# Substitutions in a minibinder against a DUF1667 domain-containing protein

The starting design is a 93-residue helical minibinder that lays its first and fourth helices against a DUF1667 domain-containing protein from Aerophobetes bacterium. All structures and binding outcomes here come from computational prediction, not measurement.

Target: MAEKTYNIICIVCPLSCEMRLMVKDGKIESIKGNRCRRGIDYARQEFYNPQRVLTTTVKLKGDRLPLLPVRTNKPIPRRMLKECVKYLSKIEVKAPVRLGEVIVSNILNSGANVISTKEVGSTGVYRKT

Starting design: DFFDFDDILLEFIAALAEFLANGDPSEFRSDKEFREILKEFKKHLKKNKRHDIPFVERLEQLMDRLEKAKNPSQVLYTLSEFAEAAFKFFENN

In silico complex, binder last:
Amino acid sequence: MAEKTYNIICIVCPLSCEMRLMVKDGKIESIKGNRCRRGIDYARQEFYNPQRVLTTTVKLKGDRLPLLPVRTNKPIPRRMLKECVKYLSKIEVKAPVRLGEVIVSNILNSGANVISTKEVGSTGVYRKT
Amino acid sequence: DFFDFDDILLEFIAALAEFLANGDPSEFRSDKEFREILKEFKKHLKKNKRHDIPFVERLEQLMDRLEKAKNPSQVLYTLSEFAEAAFKFFENN
């Protein structure tokens, strides 16, 4: 196994430290660039078990928009994103849909719900944020 | 920074979803933010062309069509085809 270097930007505080992780055989050997212990903890979490909010689309029927934007209501393990997208790609949702409506509960046993990020086909005004 | 091709595709799908949630597909031609995302995605596709050339060519064709679309229906139809192509890629890989 070769050594590998990863760059991670810490998001714990406003300093946004750019950290460099030296990794050997899948394990962090050193972390440089952090200014506090929270940066170290963040880097370990981000490397060993990264979490992401999944943002994607599902098919939408009954509206001129053919796709409904959705996201998970909380981060899920990054390793699950691809399978969740594959699962959601087979789902078709019928308008109307409310903003925040749960489309899929506990997707693939992740503990997260998939919710709509757009109101479609109801009283009719799209919201800009 | 350094993602495999799946991560690049997932990021593009996320950008598409954000555009649909907050943007107006009929204003695609004037939406500078989304168009810049498409340009960056197109660059990444060219870098990864050797991995699955037919799929990359399909996505490039759809992106070109999207850039040339003249009305909302053409935009929405092309976006739907793009999403379906990306989902099929994930199914097969």
């Amino acid at each position: 196994m070769a050594e590998k270097t990863y760059n991670i930007i810490c998001i714990v505080c406003p300093l946004s430290c750019e950290m460099r992780l030296m990794v050997k055989d899948g394990k962090i050997e050193s972390i440089k660039g952090n200014r506090c212990r929270r940066g170290i903890d963040y880097a370990r979490q981000e490397f060993y078990n990264p979490q992401r909010v999944l943002t994607t689309t599902v098919k939408l029927k009954g509206d001129r928009l053919p796709l409904l934007p959705v996201r998970t209501n909380k981060p899920i393990p990054r390793r699950m994103l691809k399978e969740c997208v594959k699962y959601l790609s087979k789902i078709e949702v019928k308008a109307p849909v409310r903003l925040g409506e749960v489309i899929v509960s506990n997707i693939l046993n992740s503990g997260a719900n998939v919710i709509s990020t757009k109101e479609v086909g109801s009283t009719g005004v799209y919201r800009k944020t | 920074d350094f993602f495999d091709f799946d991560d690049i595709l997932l990021e593009f799908i996320a950008a598409l979803a954000e555009f649909l949630a907050n943007g107006d597909p009929s204003e695609f031609r004037s939406d500078k933010e989304f168009r810049e995302i498409l340009k960056e995605f197109k660059k990444h596709l060219k870098k990864n062309k050797r991995h699955d050339i037919p799929f990359v060519e399909r996505l490039e064709q759809l992106m070109d069509r999207l850039e040339k679309a003249k009305n909302p229906s053409q935009v929405l139809y092309t976006l739907s085809e793009f999403a379906e192509a990306a989902f099929k890629f994930f199914e097969n890989n």

Binder helix 1 runs from the target helix bearing Arg78, Lys82 and Val85, across strand residues Thr55 and Thr56, to Pro69 and Lys118. Binder helix 4 meets target Leu65, Pro66 and Leu67, then that same target helix. Each step modifies the working design, the best found up to that point.

## Step 1: p.Phe2Pro + p.Glu84Gln

Binder Phe2, in helix 1, has no persistent target contact, and Glu84, in helix 4, only grazes target Lys59. The pair is likely neutral for binding and is not retained. Neither new residue engages the target, suggesting that these side chains contribute little here.

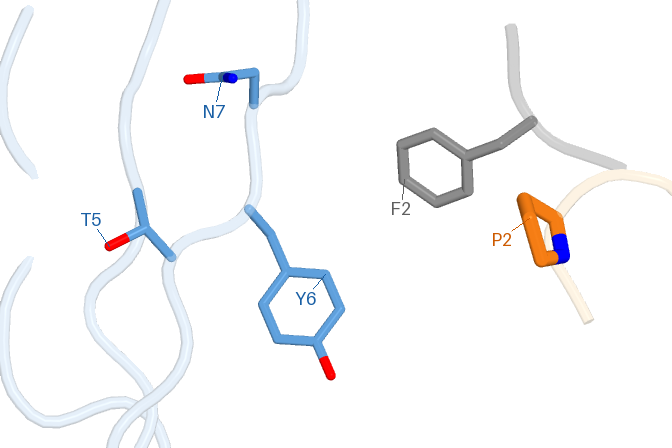
p.Phe2Pro with target Thr5, Tyr6 and Asn7, showing the old side chain in gray, the new in orange and target residues in blue. Here and below, any dashes link polar atoms that lie close in one sampled model; the description keeps to bonds found in a majority of the models.

## Step 2: p.Glu84Gln + p.Phe90Gln

Binder Glu84 skims target Lys59, while Phe90, late in helix 4, rests against target Lys82 and Val85. The predicted result is a large loss relative to the working design, with no reliable placement on the target. Since Gln84 is tolerated in step 1, the likelier cause is replacing the nonpolar Phe90 ring with a polar amide.

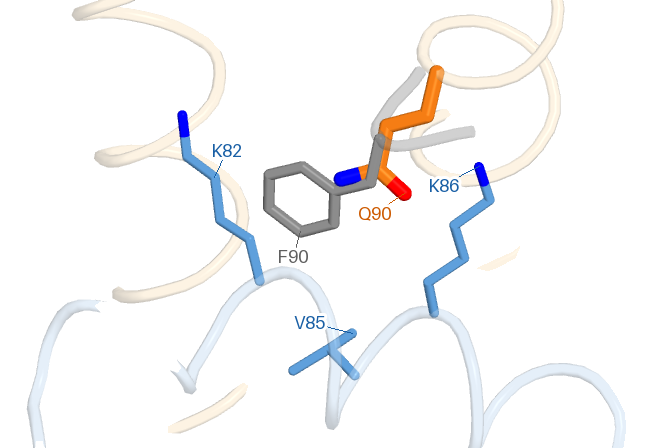
p.Phe90Gln with target Lys82, Val85 and Lys86.

## Step 3: p.Ala14Phe + p.Ala21Tyr + p.Phe90Leu + p.Asn93Gln

In binder helix 1, Ala14 touches target Thr55, and Ala21 touches target Pro69 and Thr117. Binder Phe90 covers target Lys82 and Val85, and the terminal Asn93 makes a backbone hydrogen bond with that lysine. With these substitutions, the binder is predicted to underperform the working design severely. No dependable complex emerges. Aromatic rings may not fit where the alanines sit, although no single change can be blamed.

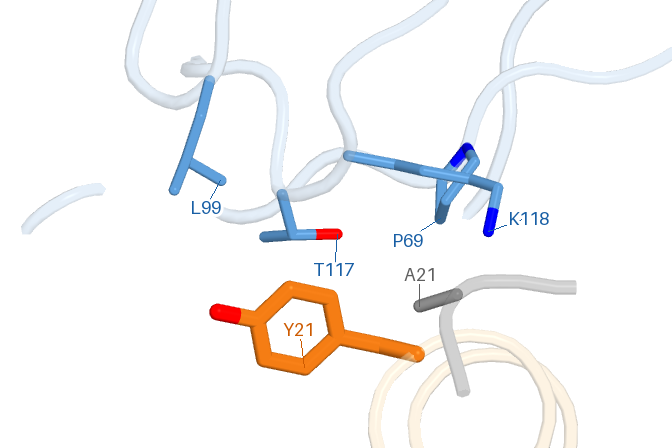
p.Ala21Tyr with target Pro69, Leu99, Thr117 and Lys118.

## Step 4: p.Phe3Gly + p.Glu18Asp + p.Leu20Val + p.Leu79Asp

Binder Leu20 lies against target Leu67 and Pro69 and makes a backbone hydrogen bond with target Lys118. Binder Glu18 and Leu79 brush target Thr55 and Leu67, respectively, and Phe3 has no lasting contact. The variant is expected to fall far short of the working design.

Val20 meets only target Leu65, Asp18 still brushes Thr55, and Gly3 and Asp79 are disengaged. Binder Tyr77 gains target Arg64, but binder Asp6, Leu10 and Ala21 all lose packing. Shortening position 20 and charging the formerly nonpolar position 79 may together unseat helix 1.

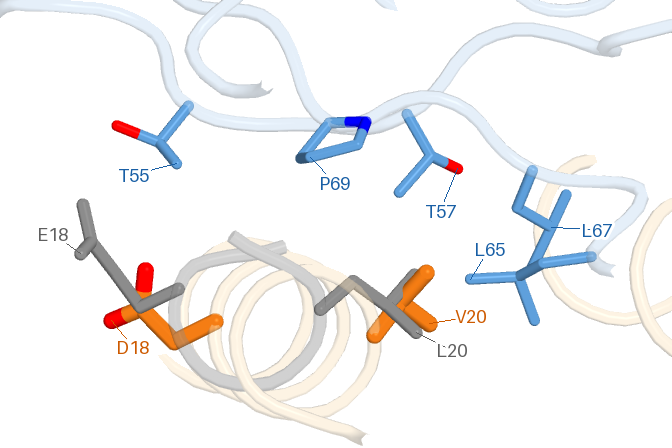
p.Leu20Val and p.Glu18Asp with target Thr55, Thr57, Leu65, Leu67 and Pro69.

## Step 5: p.Ala14Leu + p.Ser80Thr + p.Ala83Met + p.Phe87Ser

Binder Ala14 contacts target Thr55. Along binder helix 4, Ser80 meets target Pro66, Ala83 meets Leu67, and Phe87 covers Val85 and Ser89. This form is predicted to perform much worse than the working design, and its position on the target is uncertain. Crowding at position 14 and removal of the ring at 87 are both plausible causes.

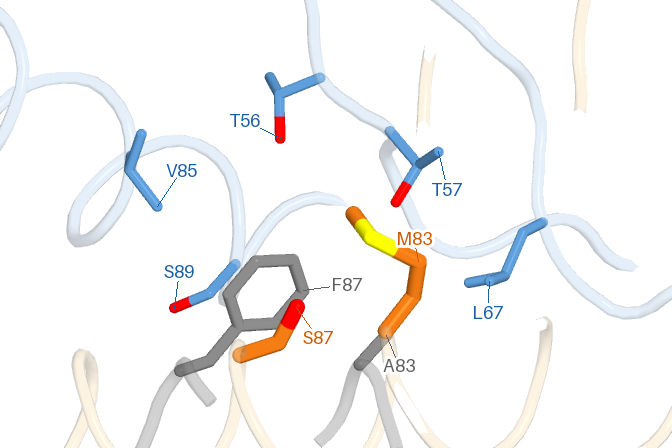
p.Phe87Ser and p.Ala83Met with target Thr56, Thr57, Leu67, Val85 and Ser89.

## Step 6: p.Glu84Thr + p.Phe87Tyr

Binder Glu84 lightly touches target Lys59, and Phe87 sits against target Val85 and Ser89. The pair is likely neutral and is not carried forward. Thr84 makes no stable contact. Tyr87 preserves the ring's packing and adds hydrogen bonds to target Thr56 and Thr57, including the Thr57 backbone. These may merely repay the cost of stripping water from the hydroxyl.

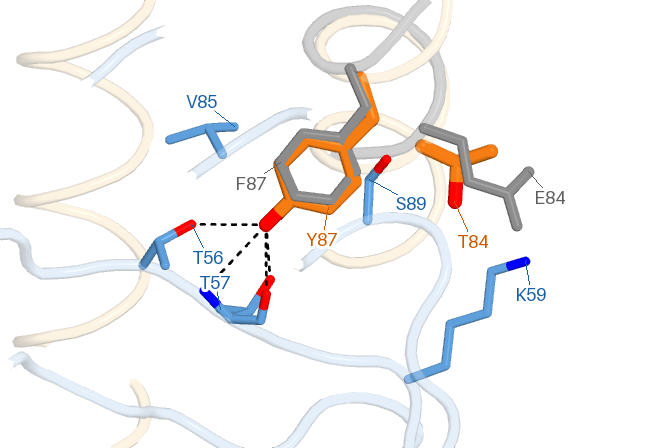
p.Phe87Tyr and p.Glu84Thr with target Thr56, Thr57, Lys59, Val85 and Ser89.

## Step 7: p.Phe2Tyr + p.Gly23Ile

Neither binder Phe2 nor Gly23, in the loop after helix 1, holds a target contact. The prediction is parity with the working design, which stays unchanged. Tyr2 remains free, Ile23 makes a backbone hydrogen bond with target Lys118, and binder Pro25 reaches target Leu65. Binder Ala21 and Ala83 lose target Thr117 and Leu67, respectively, so gains and losses may cancel.

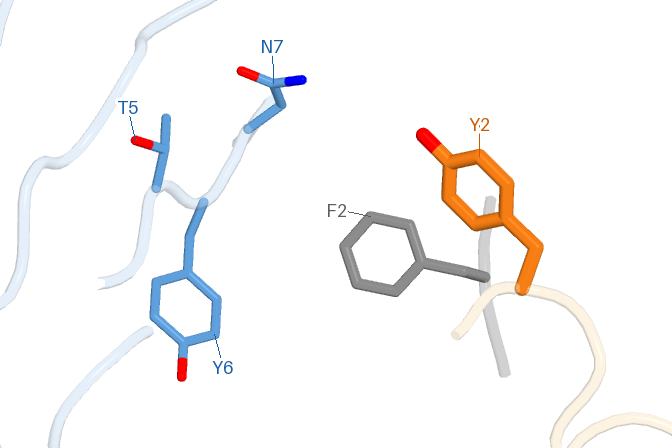
p.Phe2Tyr with target Thr5, Tyr6 and Asn7.

## Step 8: p.Leu10Asn + p.Leu76Thr

Binder Leu10, in helix 1, contacts target Val85, and Leu76, in helix 4, contacts target Leu65. With both replaced, the binder is predicted to trail the working design by a wide margin. It finds no convincing orientation, probably because smaller polar side chains cover these nonpolar patches poorly.

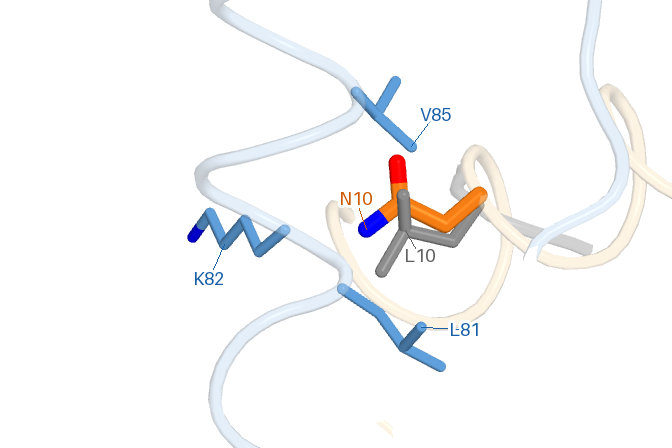
p.Leu10Asn with target Leu81, Lys82 and Val85.

## Step 9: p.Ala17Ile + p.Asn22Ser

Binder Ala17 sits against target Thr55 and Thr56, whereas Asn22, at the end of helix 1, makes no consistent contact. The variant is expected to bind far less well than the working design and cannot be placed with confidence. A branched side chain at 17 may hold the helix off the target strand, though it is not tested alone.

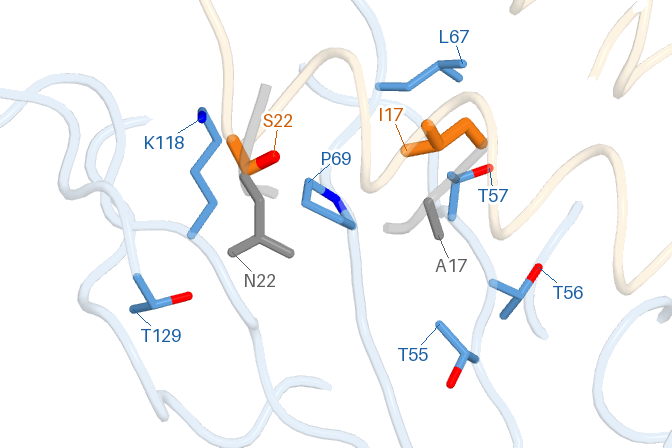
p.Ala17Ile and p.Asn22Ser, overlaid on the working design's pose, with target Thr55, Thr56, Thr57, Leu67, Pro69, Lys118 and Thr129.

## Step 10: p.Ala21Ile + p.Phe90Trp

Binder Ala21 touches target Pro69 and Thr117, and Phe90 touches target Lys82 and Val85. In the prediction, this form performs worse than the working design. Both larger residues keep those partners, and Trp90 adds target Lys86, but binder Ala83 loses target Leu67. The added bulk may disturb the fit elsewhere.

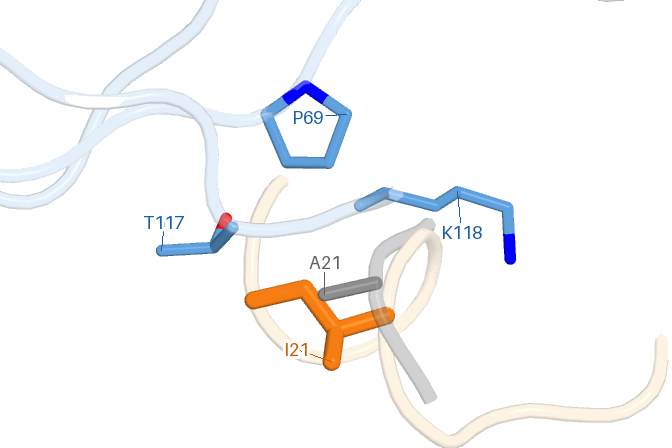
p.Ala21Ile with target Pro69, Thr117 and Lys118.

## Step 11: p.Phe2Lys + p.Leu10Val + p.Ile13Phe + p.Leu76Val

Binder Leu10, Ile13 and Leu76 contact target Val85, Thr56 and Leu65, respectively, while Phe2 is unengaged. The combination is likely detrimental to binding.

Lys2 stays free, Phe13 keeps target Thr56, and Val76 meets target Leu65 and Pro66. Val10 only grazes target Leu81, Lys82 and Val85. Binder Ala17 gains target Pro69, but binder Phe87 loses Val85. Looser packing along the target helix may explain the decline.

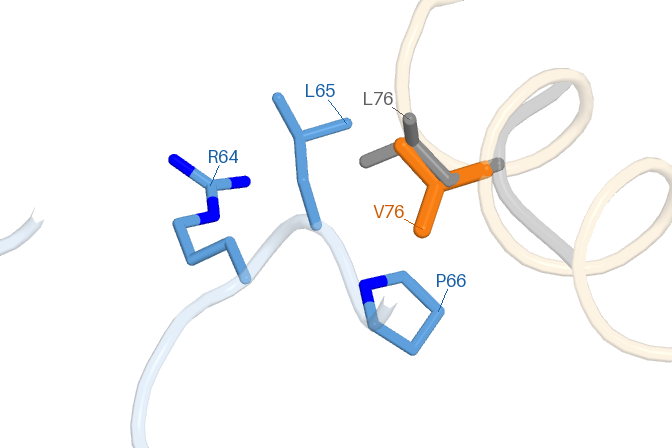
p.Leu76Val with target Arg64, Leu65 and Pro66.

## Step 12: p.Ser80Ala + p.Phe90Tyr

Binder Ser80 adjoins target Pro66, and Phe90 lies over target Lys82 and Val85. The computed result is a loss relative to the working design. Ala80 keeps its contact, and Tyr90 extends to target Lys86, while binder Asp6 stops packing against Lys82. As with tryptophan, a larger group at 90 may disturb neighboring contacts.

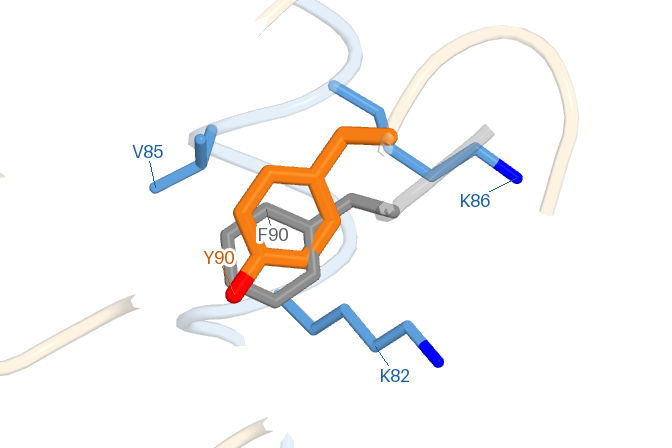
p.Phe90Tyr with target Lys82, Val85 and Lys86.

## Step 13: p.Phe2Ile + p.Leu10Arg + p.Ala14Pro + p.Asn93Glu

Binder Leu10 and Ala14 meet target Val85 and Thr55, Asn93 makes a backbone hydrogen bond with target Lys82, and Phe2 is free. So substituted, the binder is predicted to underperform the working design greatly, with no trustworthy binding geometry. Proline may distort helix 1, and Arg10 would bring positive charge near target Arg78 and Lys82.

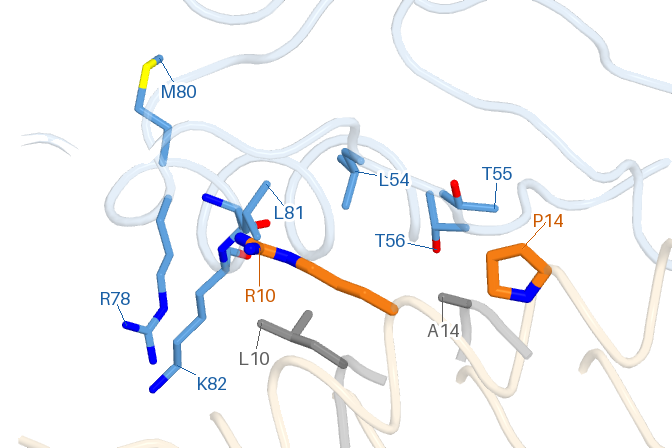
p.Leu10Arg and p.Ala14Pro, overlaid on the working design's pose, with target Leu54, Thr55, Thr56, Arg78, Met80, Leu81 and Lys82.

## Step 14: p.Ala17Leu + p.Ala21Leu

Binder Ala17 faces target Thr55 and Thr56, and Ala21, one turn later, faces target Pro69 and Thr117. The variant is expected to fall well below the working design, and no credible complex forms. Together with steps 3, 9 and 10, this suggests that this face of helix 1 has little spare room.

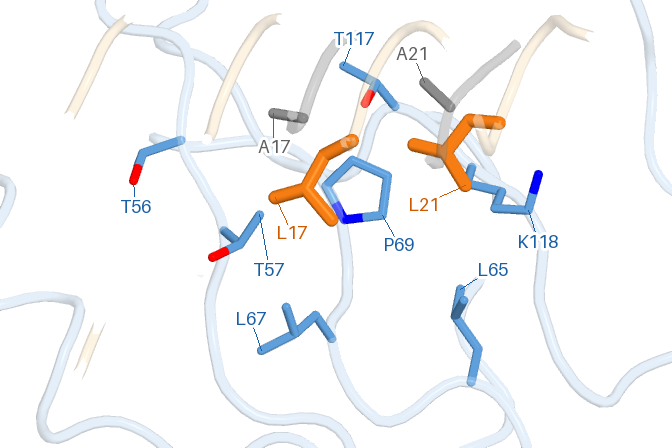
p.Ala17Leu and p.Ala21Leu, overlaid on the working design's pose, with target Thr56, Thr57, Leu65, Leu67, Pro69, Thr117 and Lys118.

## Step 15: p.Leu10Ile + p.Ala83His

Binder Leu10 contacts target Val85, and Ala83 contacts target Leu67. This form is predicted to perform better than the working design and replaces it.

Ile10 shifts to target Lys82, His83 spans target Val58 and Leu67, and binder Ala17 gains target Pro69. Histidine may fill space that alanine leaves open, while isoleucine preserves nonpolar bulk. Their contributions cannot be separated, and enlarging position 83 is no guarantee, given the methionine variant of step 5.

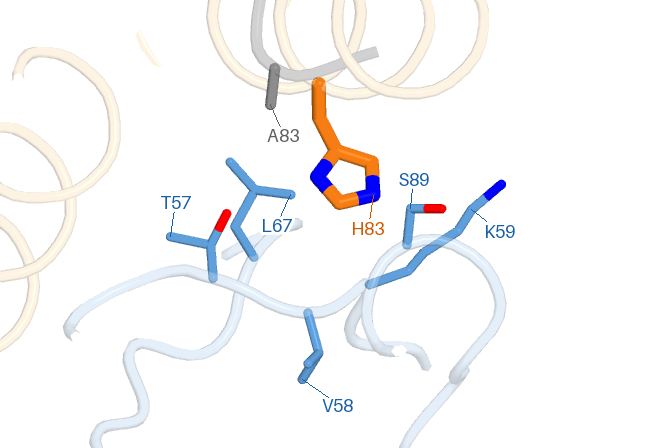
p.Ala83His with target Thr57, Val58, Lys59, Leu67 and Ser89.

## Step 16: p.Glu36Lys + p.Phe55His + p.Glu57Asp + p.Lys88Glu

Binder Glu36 (helix 2), Phe55 (a loop), Glu57 (helix 3) and Lys88 (helix 4) all lack sustained target contacts. The set is likely beneficial for binding, and all four substitutions enter the working design. The new residues also stay off the target, although binder Ile10 gains target Leu81. The contacts do not readily explain the improvement, which may be indirect.

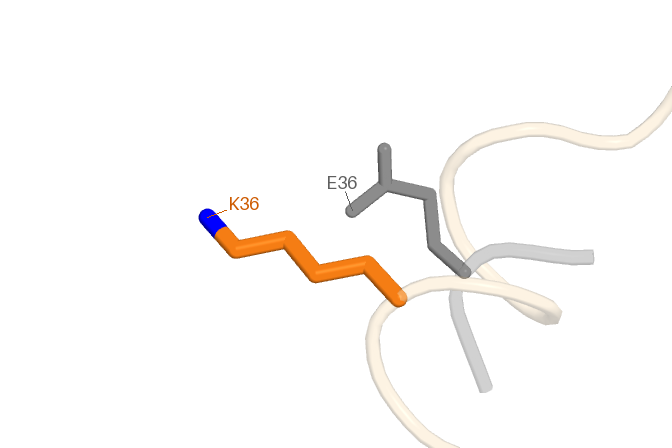
p.Glu36Lys, with no target residue close enough to draw.

## Step 17: p.Asp24Glu + p.Glu84Ile + p.Phe90Gln + p.Asn93Asp

Binder Glu84 now forms a salt bridge with target Lys59, and loop residue Asp24 brushes target Tyr126. Binder Phe90 covers target Lys82, Val85 and Lys86, and Asn93 keeps its backbone hydrogen bond with Lys82. The predicted result is a large loss relative to the working design.

Glu24 and Ile84 disengage, Gln90 retains only target Lys82, and Asp93 scarcely reaches it. Binder His83 loses a hydrogen bond to the target Ser89 backbone. Echoing step 2, removal of the ring probably matters, perhaps compounded by the broken salt bridge.

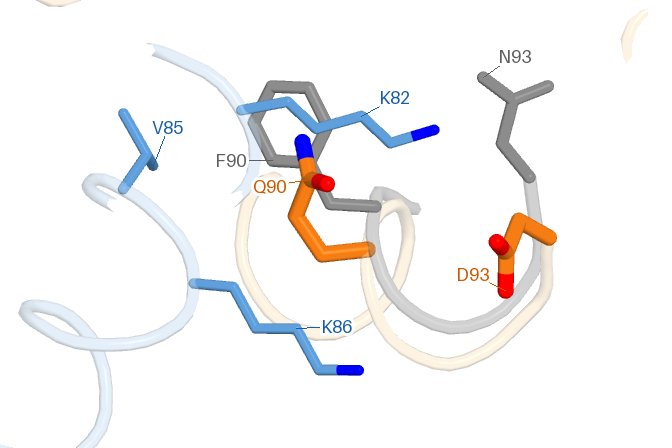
p.Phe90Gln and p.Asn93Asp with target Lys82, Val85 and Lys86.

## Step 18: p.Leu20Ile + p.Ser80Ala

Binder Leu20 contacts target Leu67 and Pro69 and makes a backbone hydrogen bond with target Lys118, while Ser80 meets target Pro66. With this pair, the binder is predicted to track the working design closely, and neither change is kept.

Ile20 trades target Leu67 for Leu65 but keeps its other contacts, and binder Ala21 adds a backbone hydrogen bond with Lys118. Ala80 still meets Pro66. Its apparent tolerance points to Tyr90 as the likelier liability in step 12.

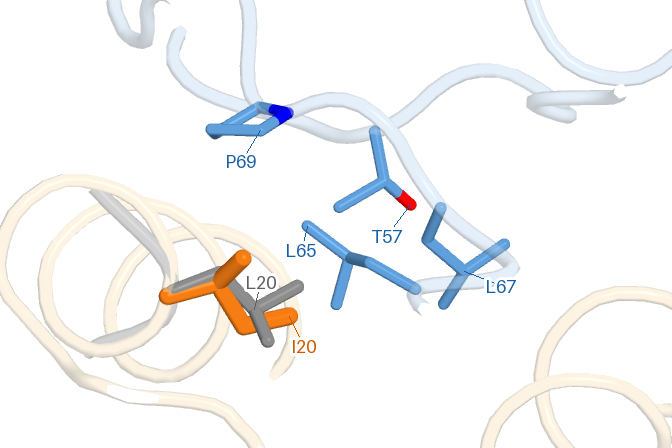
p.Leu20Ile with target Thr57, Leu65, Leu67 and Pro69.

## The final design and the target's preferences

The best design overall is that of step 16, carrying p.Leu10Ile + p.Glu36Lys + p.Phe55His + p.Glu57Asp + p.Ala83His + p.Lys88Glu. It is predicted to bind far better than the start, through a confidently modelled interface.

Final design: DFFDFDDILIEFIAALAEFLANGDPSEFRSDKEFRKILKEFKKHLKKNKRHDIPHVDRLEQLMDRLEKAKNPSQVLYTLSEFHEAAFEFFENN

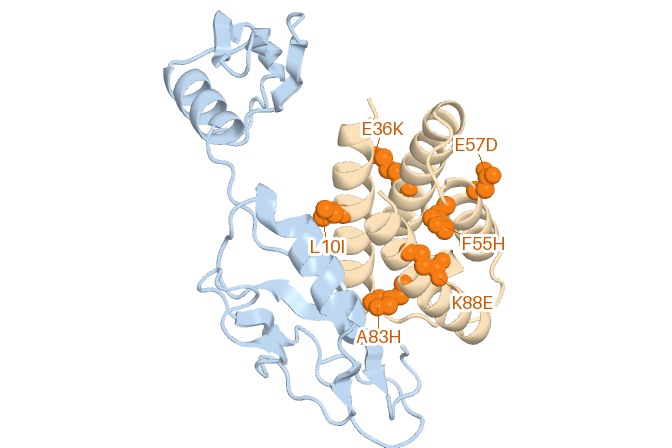
The final complex, with the target in pale blue, the binder in pale orange and side chains that differ from the start as orange spheres.

On binder helix 1, the predictions favor alanines at 14, 17 and 21, close against target Thr55, Thr56, Pro69 and Thr117. They favor leucine-sized nonpolar residues at 10, beside target Leu81 and Lys82, and at 20, beside target Pro69. Binder Asp6 and Asp7 supply salt bridges to target Lys82 and Arg78, though neither is varied.

On binder helix 4, the favored arrangement places Leu76 and a small residue at 80 against target Pro66. Binder His83 nestles among target Val58, Lys59 and Leu67 and hydrogen-bonds to target Thr57 and the Ser89 backbone, while binder Glu84 pairs with Lys59. Along the target helix, phenylalanine or tyrosine suits binder position 87, and phenylalanine is preferred at 90.

The predictions disfavor enlarging the three helix 1 alanines, placing proline among them, making positions 10 or 76 polar, shortening 10 or 20, removing the ring at 87, and every tested replacement of Phe90. Because substitutions are always combined, each preference remains an inference. Added contacts alone do not ensure better predicted binding.